Client: What is the target?

Consultant: A HicB-like antitoxin domain-containing protein from Candidatus Magnetobacterium casensis. The site spans strands, their neighbouring loops and one face of a helix.

Client: The target sequence is: MLLLKILAKQGIIAESRDYKVLMKLDGGEMREVILYPGEDGYWVVECPSLPGCVSQGKTKKEAIKNIKEAISCYIHALEEDNLPVPKEKFEVSVVVI

The starting nanobody is: QVQLVESGGGLVQPGGSLRLSCVASGFTLRFYLMNWFRQAPGKEREFVAGVNAFSSITYYADSVKGRFTVSRDDAKNTVYLQMNSLKPEDTGVYYCKRAGTIRTPELWGQGTQVTVSS

Modelled complex:
């Protein structure tokens, strides 16, 4: 069994069943997301560049759709509040250990 | 200090209703996926319901679908679980959970007891 970990600065780690997906938002901005099976039987997806931005779905496809919407709403909420929007820094790496 | 506090549990007859609340302190609920779990004595903790941030899309365990409704009020930093048509198998301690991320651990409340008994 291959043990796959994502090594990233500041403790971003993913395992062999996790997926890194590069997502293009409607405005052309790119965000990395990490997709993995959750404990509750749903697929969990999170956007590491936006603190706390996590969604879930019954399928991988649904989870990806949900996080895309959540990212857009997250950024919009920050902009409405005149708060800085964290930049995507492409810090998520997938490695075999 | 960061915490979740559940309330609204109690003793209820089968067919009755309860509304649970989960109040968040020390962080803004708005940005987080929030879930409810329950645990009966001697059993593993099981998923009950969840509500996504922003979109407020909801998910339910098959055993509660159609009877329970999860919702959120981000202005009050609170998540709710409306439980209708309660059955004895719904008995347990109900926990509110803030979903964890790679950077932050998951956060659990202390739980509130729900007992459905005739």
């Amino acid at each position: 069994m291959l043990l796959l970990k994502i090594l990233a600065k500041q403790g971003i780690i993913a395992e062999s069943r996790d997926y890194k997906v590069l997502m293009k938002l409607d405005g052309g901005e790119m965000r990395e997301v990490i997709l993995y099976p959750g404990e509750d039987g749903y697929w969990v997806v999170e956007c590491p560049s936006l603190p706390g931005c996590v969604s879930q779905g019954k399928t991988k496809k649904e989870a990806i759709k949900n996080i895309k919407e959540a990212i857009s709403c997250y950024i919009h909420a920050l902009e409405e509040d005149n708060l800085p929007v964290p930049k995507e820094k492409f810090e998520v790496s997938v490695v075999v250990i | 200090q960061v915490q979740l506090v559940e309330s609204g549990g109690g003793l209820v007859q089968p067919g009755g209703s309860l509304r649970l609340s989960c109040v968040a302190s020390g962080f803004t609920l708005r940005f987080y996926l929030m879930n409810w779990f329950r645990q009966a004595p001697g059993k593993e903790r099981e998923f009950v319901a969840g509500v996504n941030a922003f979109s407020s899309i909801t998910y339910y365990a098959d055993s509660v679908k159609g009877r329970f409704t999860v919702s959120r009020d981000d202005a009050k930093n609170t998540v709710y679980l409306q439980m209708n048509s309660l059955k004895p198998e719904d008995t347990g301690v109900y926990y509110c959970k803030r979903a964890g991320t790679i950077r932050t651990p998951e956060l659990w409340g202390q739980g509130t007891q729900v007992t459905v008994s005739s």

Consultant: Numbering is sequential along each chain, with no antibody scheme. Every structure and effect on binding here comes from computation, not experiment.

Client: The first trial is L33Y+G100P. Binder Leu33 in CDR1 rests on target Val54 and Gln56, while Gly100 in CDR3 grazes target Tyr36 and Val54. What happens to complex formation?

Consultant: It is predicted to be disfavoured, with no reliable pose. Tyrosine's bulk or proline's rigidity could be responsible. The starting sequence remains the working design.

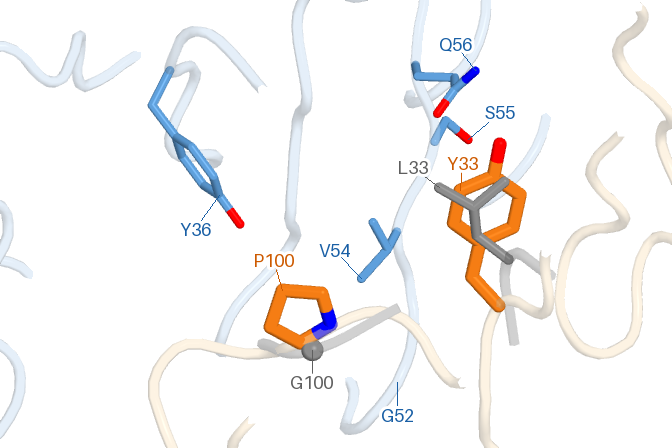
L33Y+G100P near target Val54 and Gln56, with old side chains gray, new ones orange and target residues blue. Each close-up shows one of several predicted models, with close polar atoms joined by dashes; the text goes by what most predictions agree on, which may be fewer bonds.

Client: Binder Thr101 in CDR3 lies against target Gly52 and Val54. Is T101N an improvement or a regression?

Consultant: A predicted improvement, so it enters the working design. Asn101 adds contact with target Glu46 and hydrogen bonds to the backbone of Leu50 and Gly52. Binder Thr104 also bonds to Gly52. The amide probably reaches loop backbone that threonine cannot.

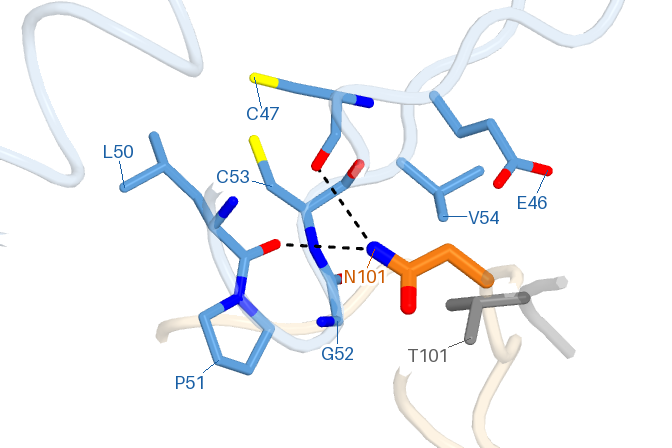
T101N beside target Glu46, Leu50 and Gly52.

Client: Binder Leu33 now covers target Val54, Ser55 and Gln56. Does L33Q weaken binding?

Consultant: Yes, the prediction is much weaker. Glutamine loses target Ser55, and binder Asn101 loses both loop hydrogen bonds. A polar side chain seems poorly suited to covering this strand.

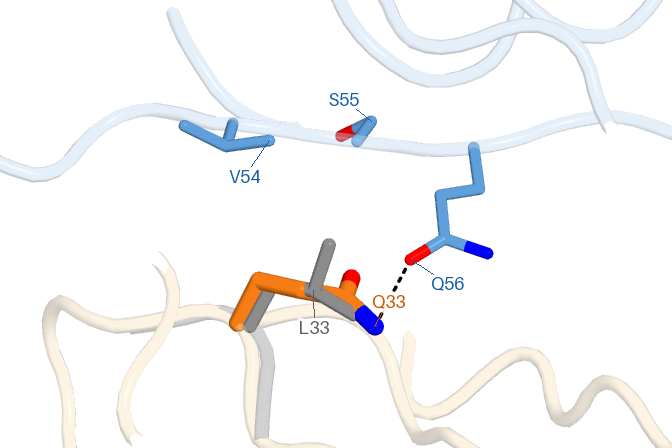
L33Q against target Val54, Ser55 and Gln56.

Client: Binder Phe31 in CDR1 meets target Tyr74, Ala77 and Leu78 on the helix; Gly50 in CDR2 brushes target Gln56. How does F31W+G50D affect complex formation?

Consultant: It is predicted to be strongly disfavoured, and the pose is uncertain. Both edits add bulk and one adds charge, so either may fit badly.

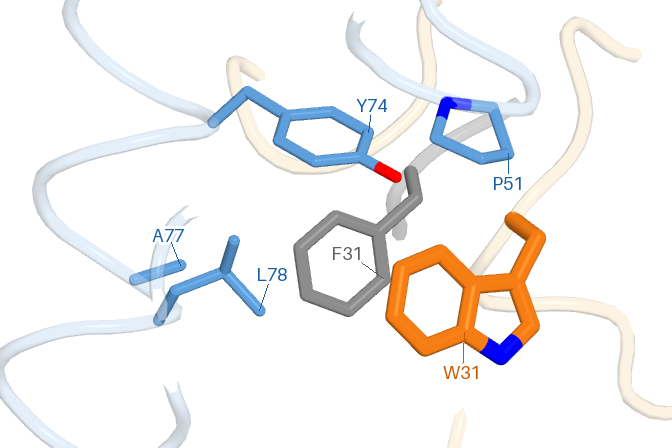
F31W near target Tyr74, Ala77 and Leu78.

Client: F31L+F54I changes that same phenylalanine and binder Phe54 in CDR2, which touches target Ala70, Cys73 and Tyr74. Improvement or regression?

Consultant: A large predicted regression, without a dependable pose. Two rings leave the helix together, so their effects cannot be separated.

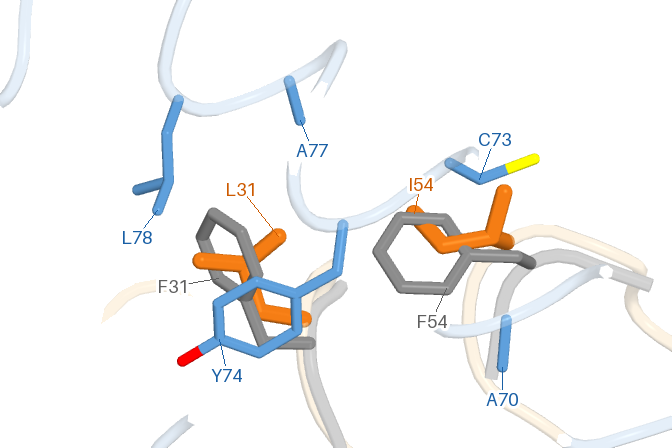
F31L+F54I along target Ala70, Cys73, Tyr74 and Leu78.

Client: Besides binder Phe31 on the helix, F31Y+I102Y alters Ile102 in CDR3, which touches target Pro48 and bonds through its backbone to Glu46. Is binding weaker?

Consultant: Yes, it is predicted weaker. Tyr31 keeps its contacts and adds a hydrogen bond to target Asp81; Tyr102 keeps its own and reaches target Leu2. These gains leave the result unexplained.

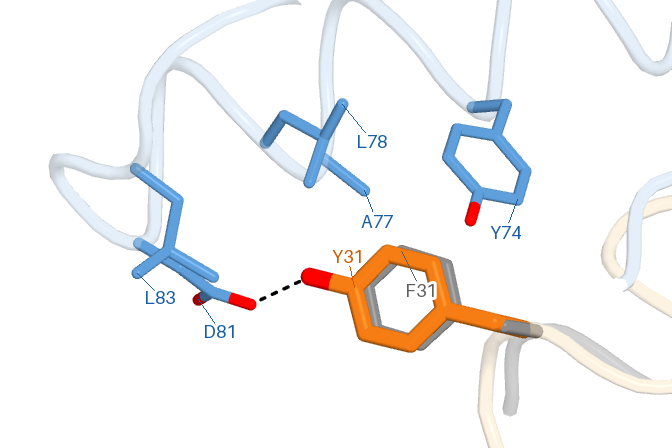
F31Y near target Tyr74, Leu78 and Asp81.

Client: Binder Phe54 leans on the helix, and Arg103 in CDR3 on target Pro48. What does F54V+R103I do to complex formation?

Consultant: The prediction strongly disfavours it and gives no trustworthy pose. Losing arginine's charge or adding a branched valine might matter.

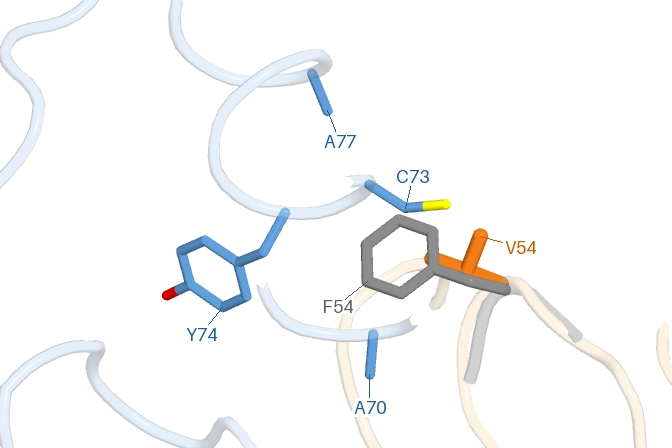
F54V overlaid on the earlier pose, near target Ala70, Cys73 and Tyr74.

Client: Binder Leu33 covers the strand. Tyr59 in CDR2 touches target Tyr42 and Gly57 and hydrogen-bonds to Gln56, Glu62 and Asn66. Is L33V+Y59E an improvement?

Consultant: It is a large predicted regression, with no reliable placement. Valine may be too short, or the new glutamate may repel target Glu62.

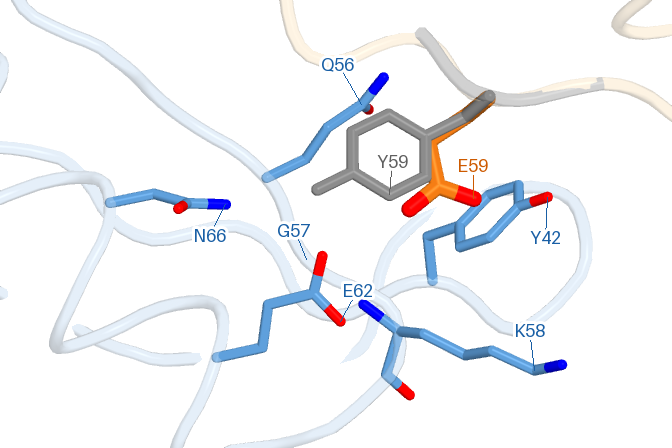
Y59E overlaid on the earlier pose, near target Tyr42, Gln56 and Glu62.

Client: Binder Arg30 in CDR1 forms a salt bridge with target Asp81, and Ser55 in CDR2 skims target Glu69. Does R30M+S55N weaken binding?

Consultant: No, it is predicted stronger, and both edits join the working design. Met30 gives up the bridge and just reaches target Ala77, while Asn55 hydrogen-bonds to target Asn66. That bond may help, though neither edit is tested alone.

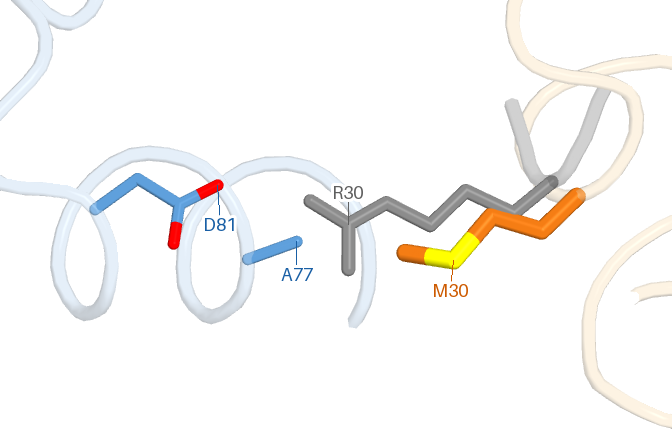
R30M near target Ala77 and Asp81.

Client: Binder Tyr32 in CDR1 sits on target Gly52, and Gly50 lightly touches target Gln56. How does Y32F+G50T affect complex formation?

Consultant: It is predicted to be strongly disfavoured. Phe32 keeps its contact and Thr50 presses on Gln56, but binder Asn55 loses its bond to target Asn66. Threonine may displace CDR2, although the missing tyrosine hydroxyl could also count.

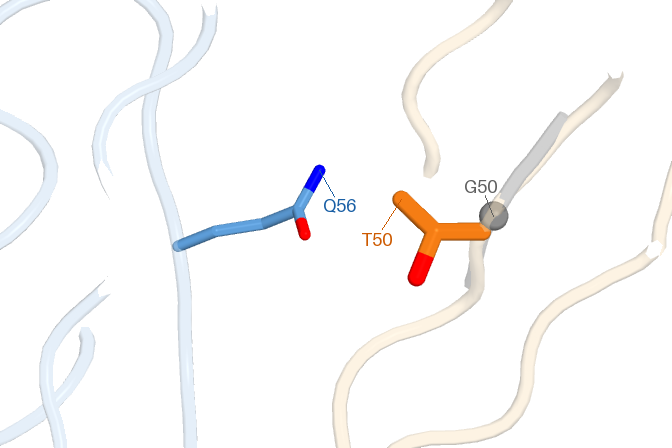
G50T beside target Gln56.

Client: Binder Asn52 in CDR2 hydrogen-bonds to target Gln56, and Asn101 to the backbone of target Cys47, Leu50 and Gly52. Is N52I+N101T an improvement or a regression?

Consultant: A large predicted regression, with an uncertain pose. It undoes the earlier gain at 101, and isoleucine's side chain cannot hydrogen-bond, so both edits plausibly cost something.

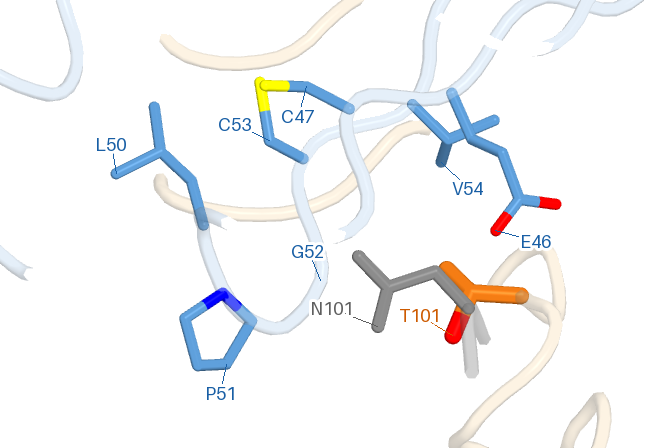
N101T near target Cys47, Leu50 and Gly52.

Client: Binder Ile57 in CDR2 grazes target Glu62 and Asn66; Ala99 in CDR3 contacts target Val54. Does I57F+A99G weaken binding?

Consultant: Yes, considerably, in the prediction. Phe57 settles against Glu62, binder Tyr59 loses its bond to that residue, and Gly99 no longer meets Val54. Crowding at 57 or a gap at 99 could explain it.

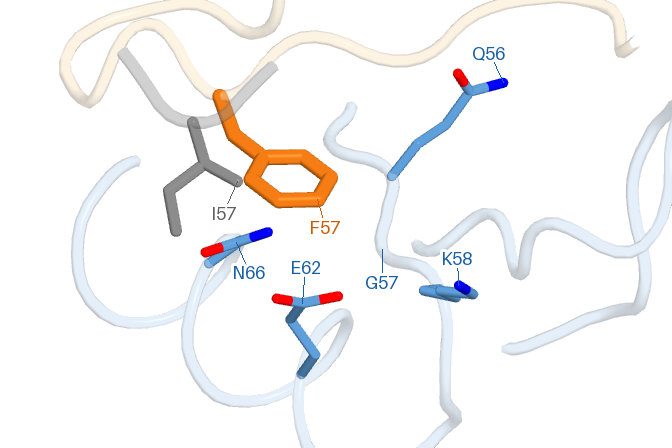
I57F near target Glu62 and Asn66.

Client: Binder Tyr59 bonds to target Gln56, Glu62 and Asn66, while Asn101 bonds to the loop and touches target Glu46. What does Y59I+N101D do to complex formation?

Consultant: It is predicted to be disfavoured. Ile59 loses those hydrogen bonds. Asp101 keeps only the bond to target Gly52 and brings negative charge near Glu46, a likely penalty.

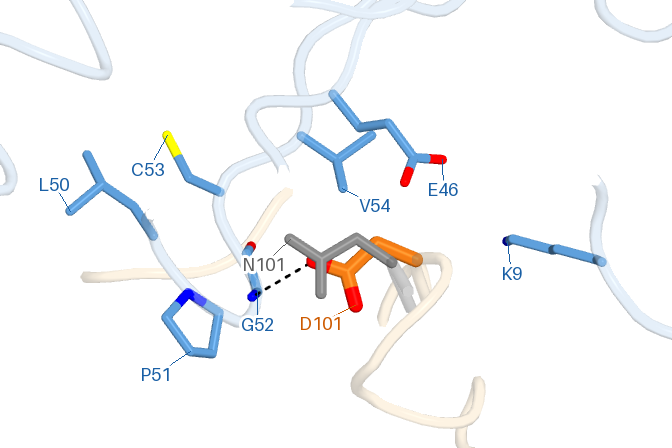
N101D beside target Glu46 and Gly52.

Client: I57A+Y59T changes binder Ile57, lightly touching target Glu62 and Asn66, and Tyr59 with its three hydrogen-bond partners. Improvement or regression?

Consultant: A predicted improvement, and the working design takes both. Ala57 only brushes target Asn66, and Thr59 touches target Tyr42 and Gln56 without hydrogen bonds. Binder Asn35 now bonds to Gln56, and Asn52 lies closer along the strand. Smaller residues may let the nanobody reseat, despite some lost framework contacts.

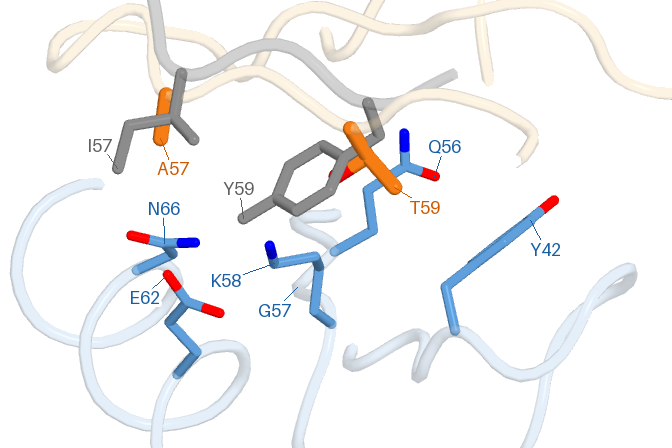
I57A+Y59T near target Tyr42, Gln56 and Asn66.

Client: Binder Phe31 contacts target Tyr74, Ala77 and Leu78. Does F31I weaken binding?

Consultant: No, predicted binding is about unchanged, and the working design keeps phenylalanine. Ile31 retains only target Tyr74, suggesting that hydrophobic contact there suffices without a ring.

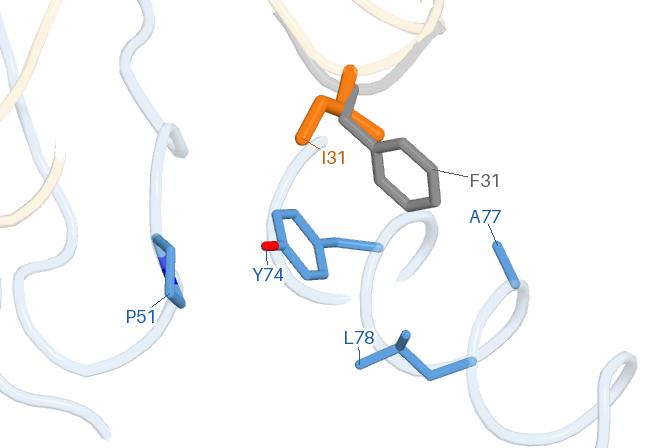
F31I near target Tyr74, Ala77 and Leu78.

Client: Binder Phe54 rests on the helix and Ile102 on target Ile12. How does F54L+I102L affect complex formation?

Consultant: It is predicted to be strongly disfavoured, with no dependable pose. Both positions stay hydrophobic, so shape may matter, but the cause is unresolved.

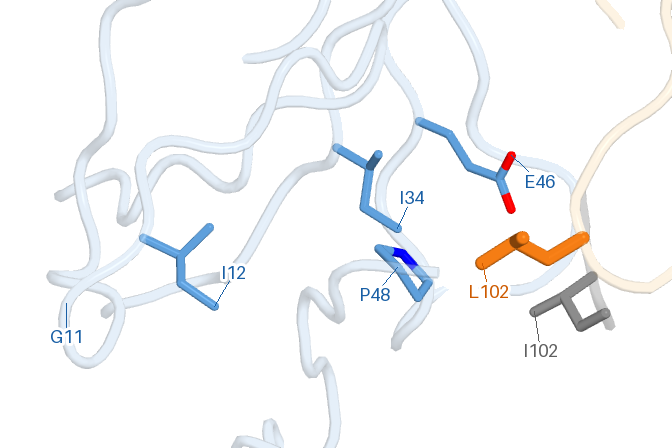
I102L near target Ile12, Glu46 and Pro48.

Client: Binder Leu33 and Ala99 both touch target Val54. Is L33W+A99V an improvement or a regression?

Consultant: A large predicted regression, and the placement is unreliable. Enlarging two residues against the same strand probably overfills the space.

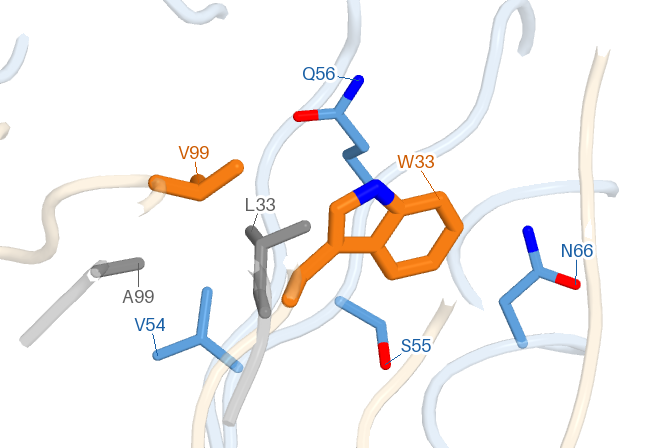
L33W+A99V near target Val54, Ser55 and Gln56.

Client: Binder Phe54 contacts target Ala70, Cys73 and Tyr74; Glu106 in CDR3 has no lasting contact. Does F54G+E106D weaken binding?

Consultant: No, it is predicted stronger, and both edits are kept. Gly54 only skims the helix, and Asp106 still has no steady partner. Binder Met30 gains contact with target Ala77, Asn52 with target Asn66, and framework Phe47 with target Asp40. Glycine may let CDR2 settle in a way that bulkier residues do not, but its share is not isolated.

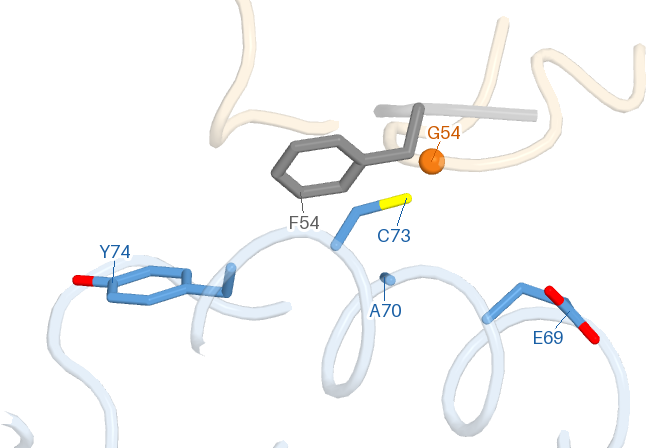
F54G near target Glu69, Ala70, Cys73 and Tyr74.

Client: Which design is best overall?

Consultant: The one carrying R30M+F54G+S55N+I57A+Y59T+T101N+E106D. It is predicted to bind far better than the start, with a confidently modelled interface.

Its sequence is: QVQLVESGGGLVQPGGSLRLSCVASGFTLMFYLMNWFRQAPGKEREFVAGVNAGNSATTYADSVKGRFTVSRDDAKNTVYLQMNSLKPEDTGVYYCKRAGNIRTPDLWGQGTQVTVSS

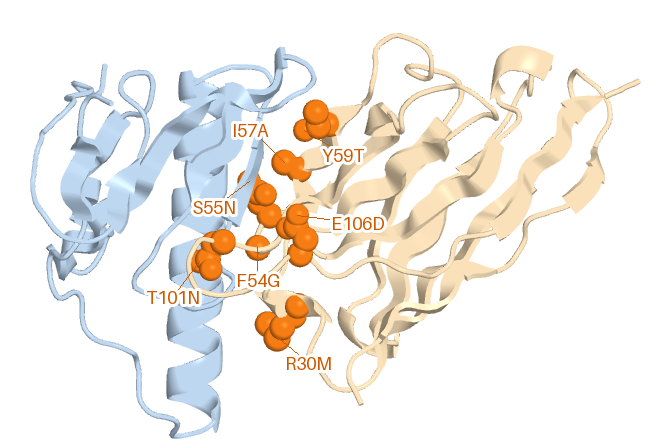
The final complex, with the target pale blue, the binder pale orange and changed side chains as orange spheres.

Client: What does this target want from a binder?

Consultant: The predictions favour a neutral amide at binder position 101, bonding to the backbone of target Cys47, Leu50, Gly52 and Cys53. Beside it, binder Ile102 covers target Ile12 and Pro48, and Arg103 pairs with target Glu91. On the strand, they favour binder Leu33 over target Val54 to Gln56, with binder Asn35 and Asn52 bonding to Gln56. The helix suits a hydrophobic residue at binder 31 against target Tyr74, and binder Asn55 bonding to target Asn66. Small residues at binder 54, 57 and 59 are also favoured, though each comes from a paired edit.

The clearest thing to avoid is glutamine at 33. Paired edits also caution against bulk at 33, 50 and 57, and against acids at 59 or 101, near the target's glutamates. More contacts alone do not ensure better predicted binding.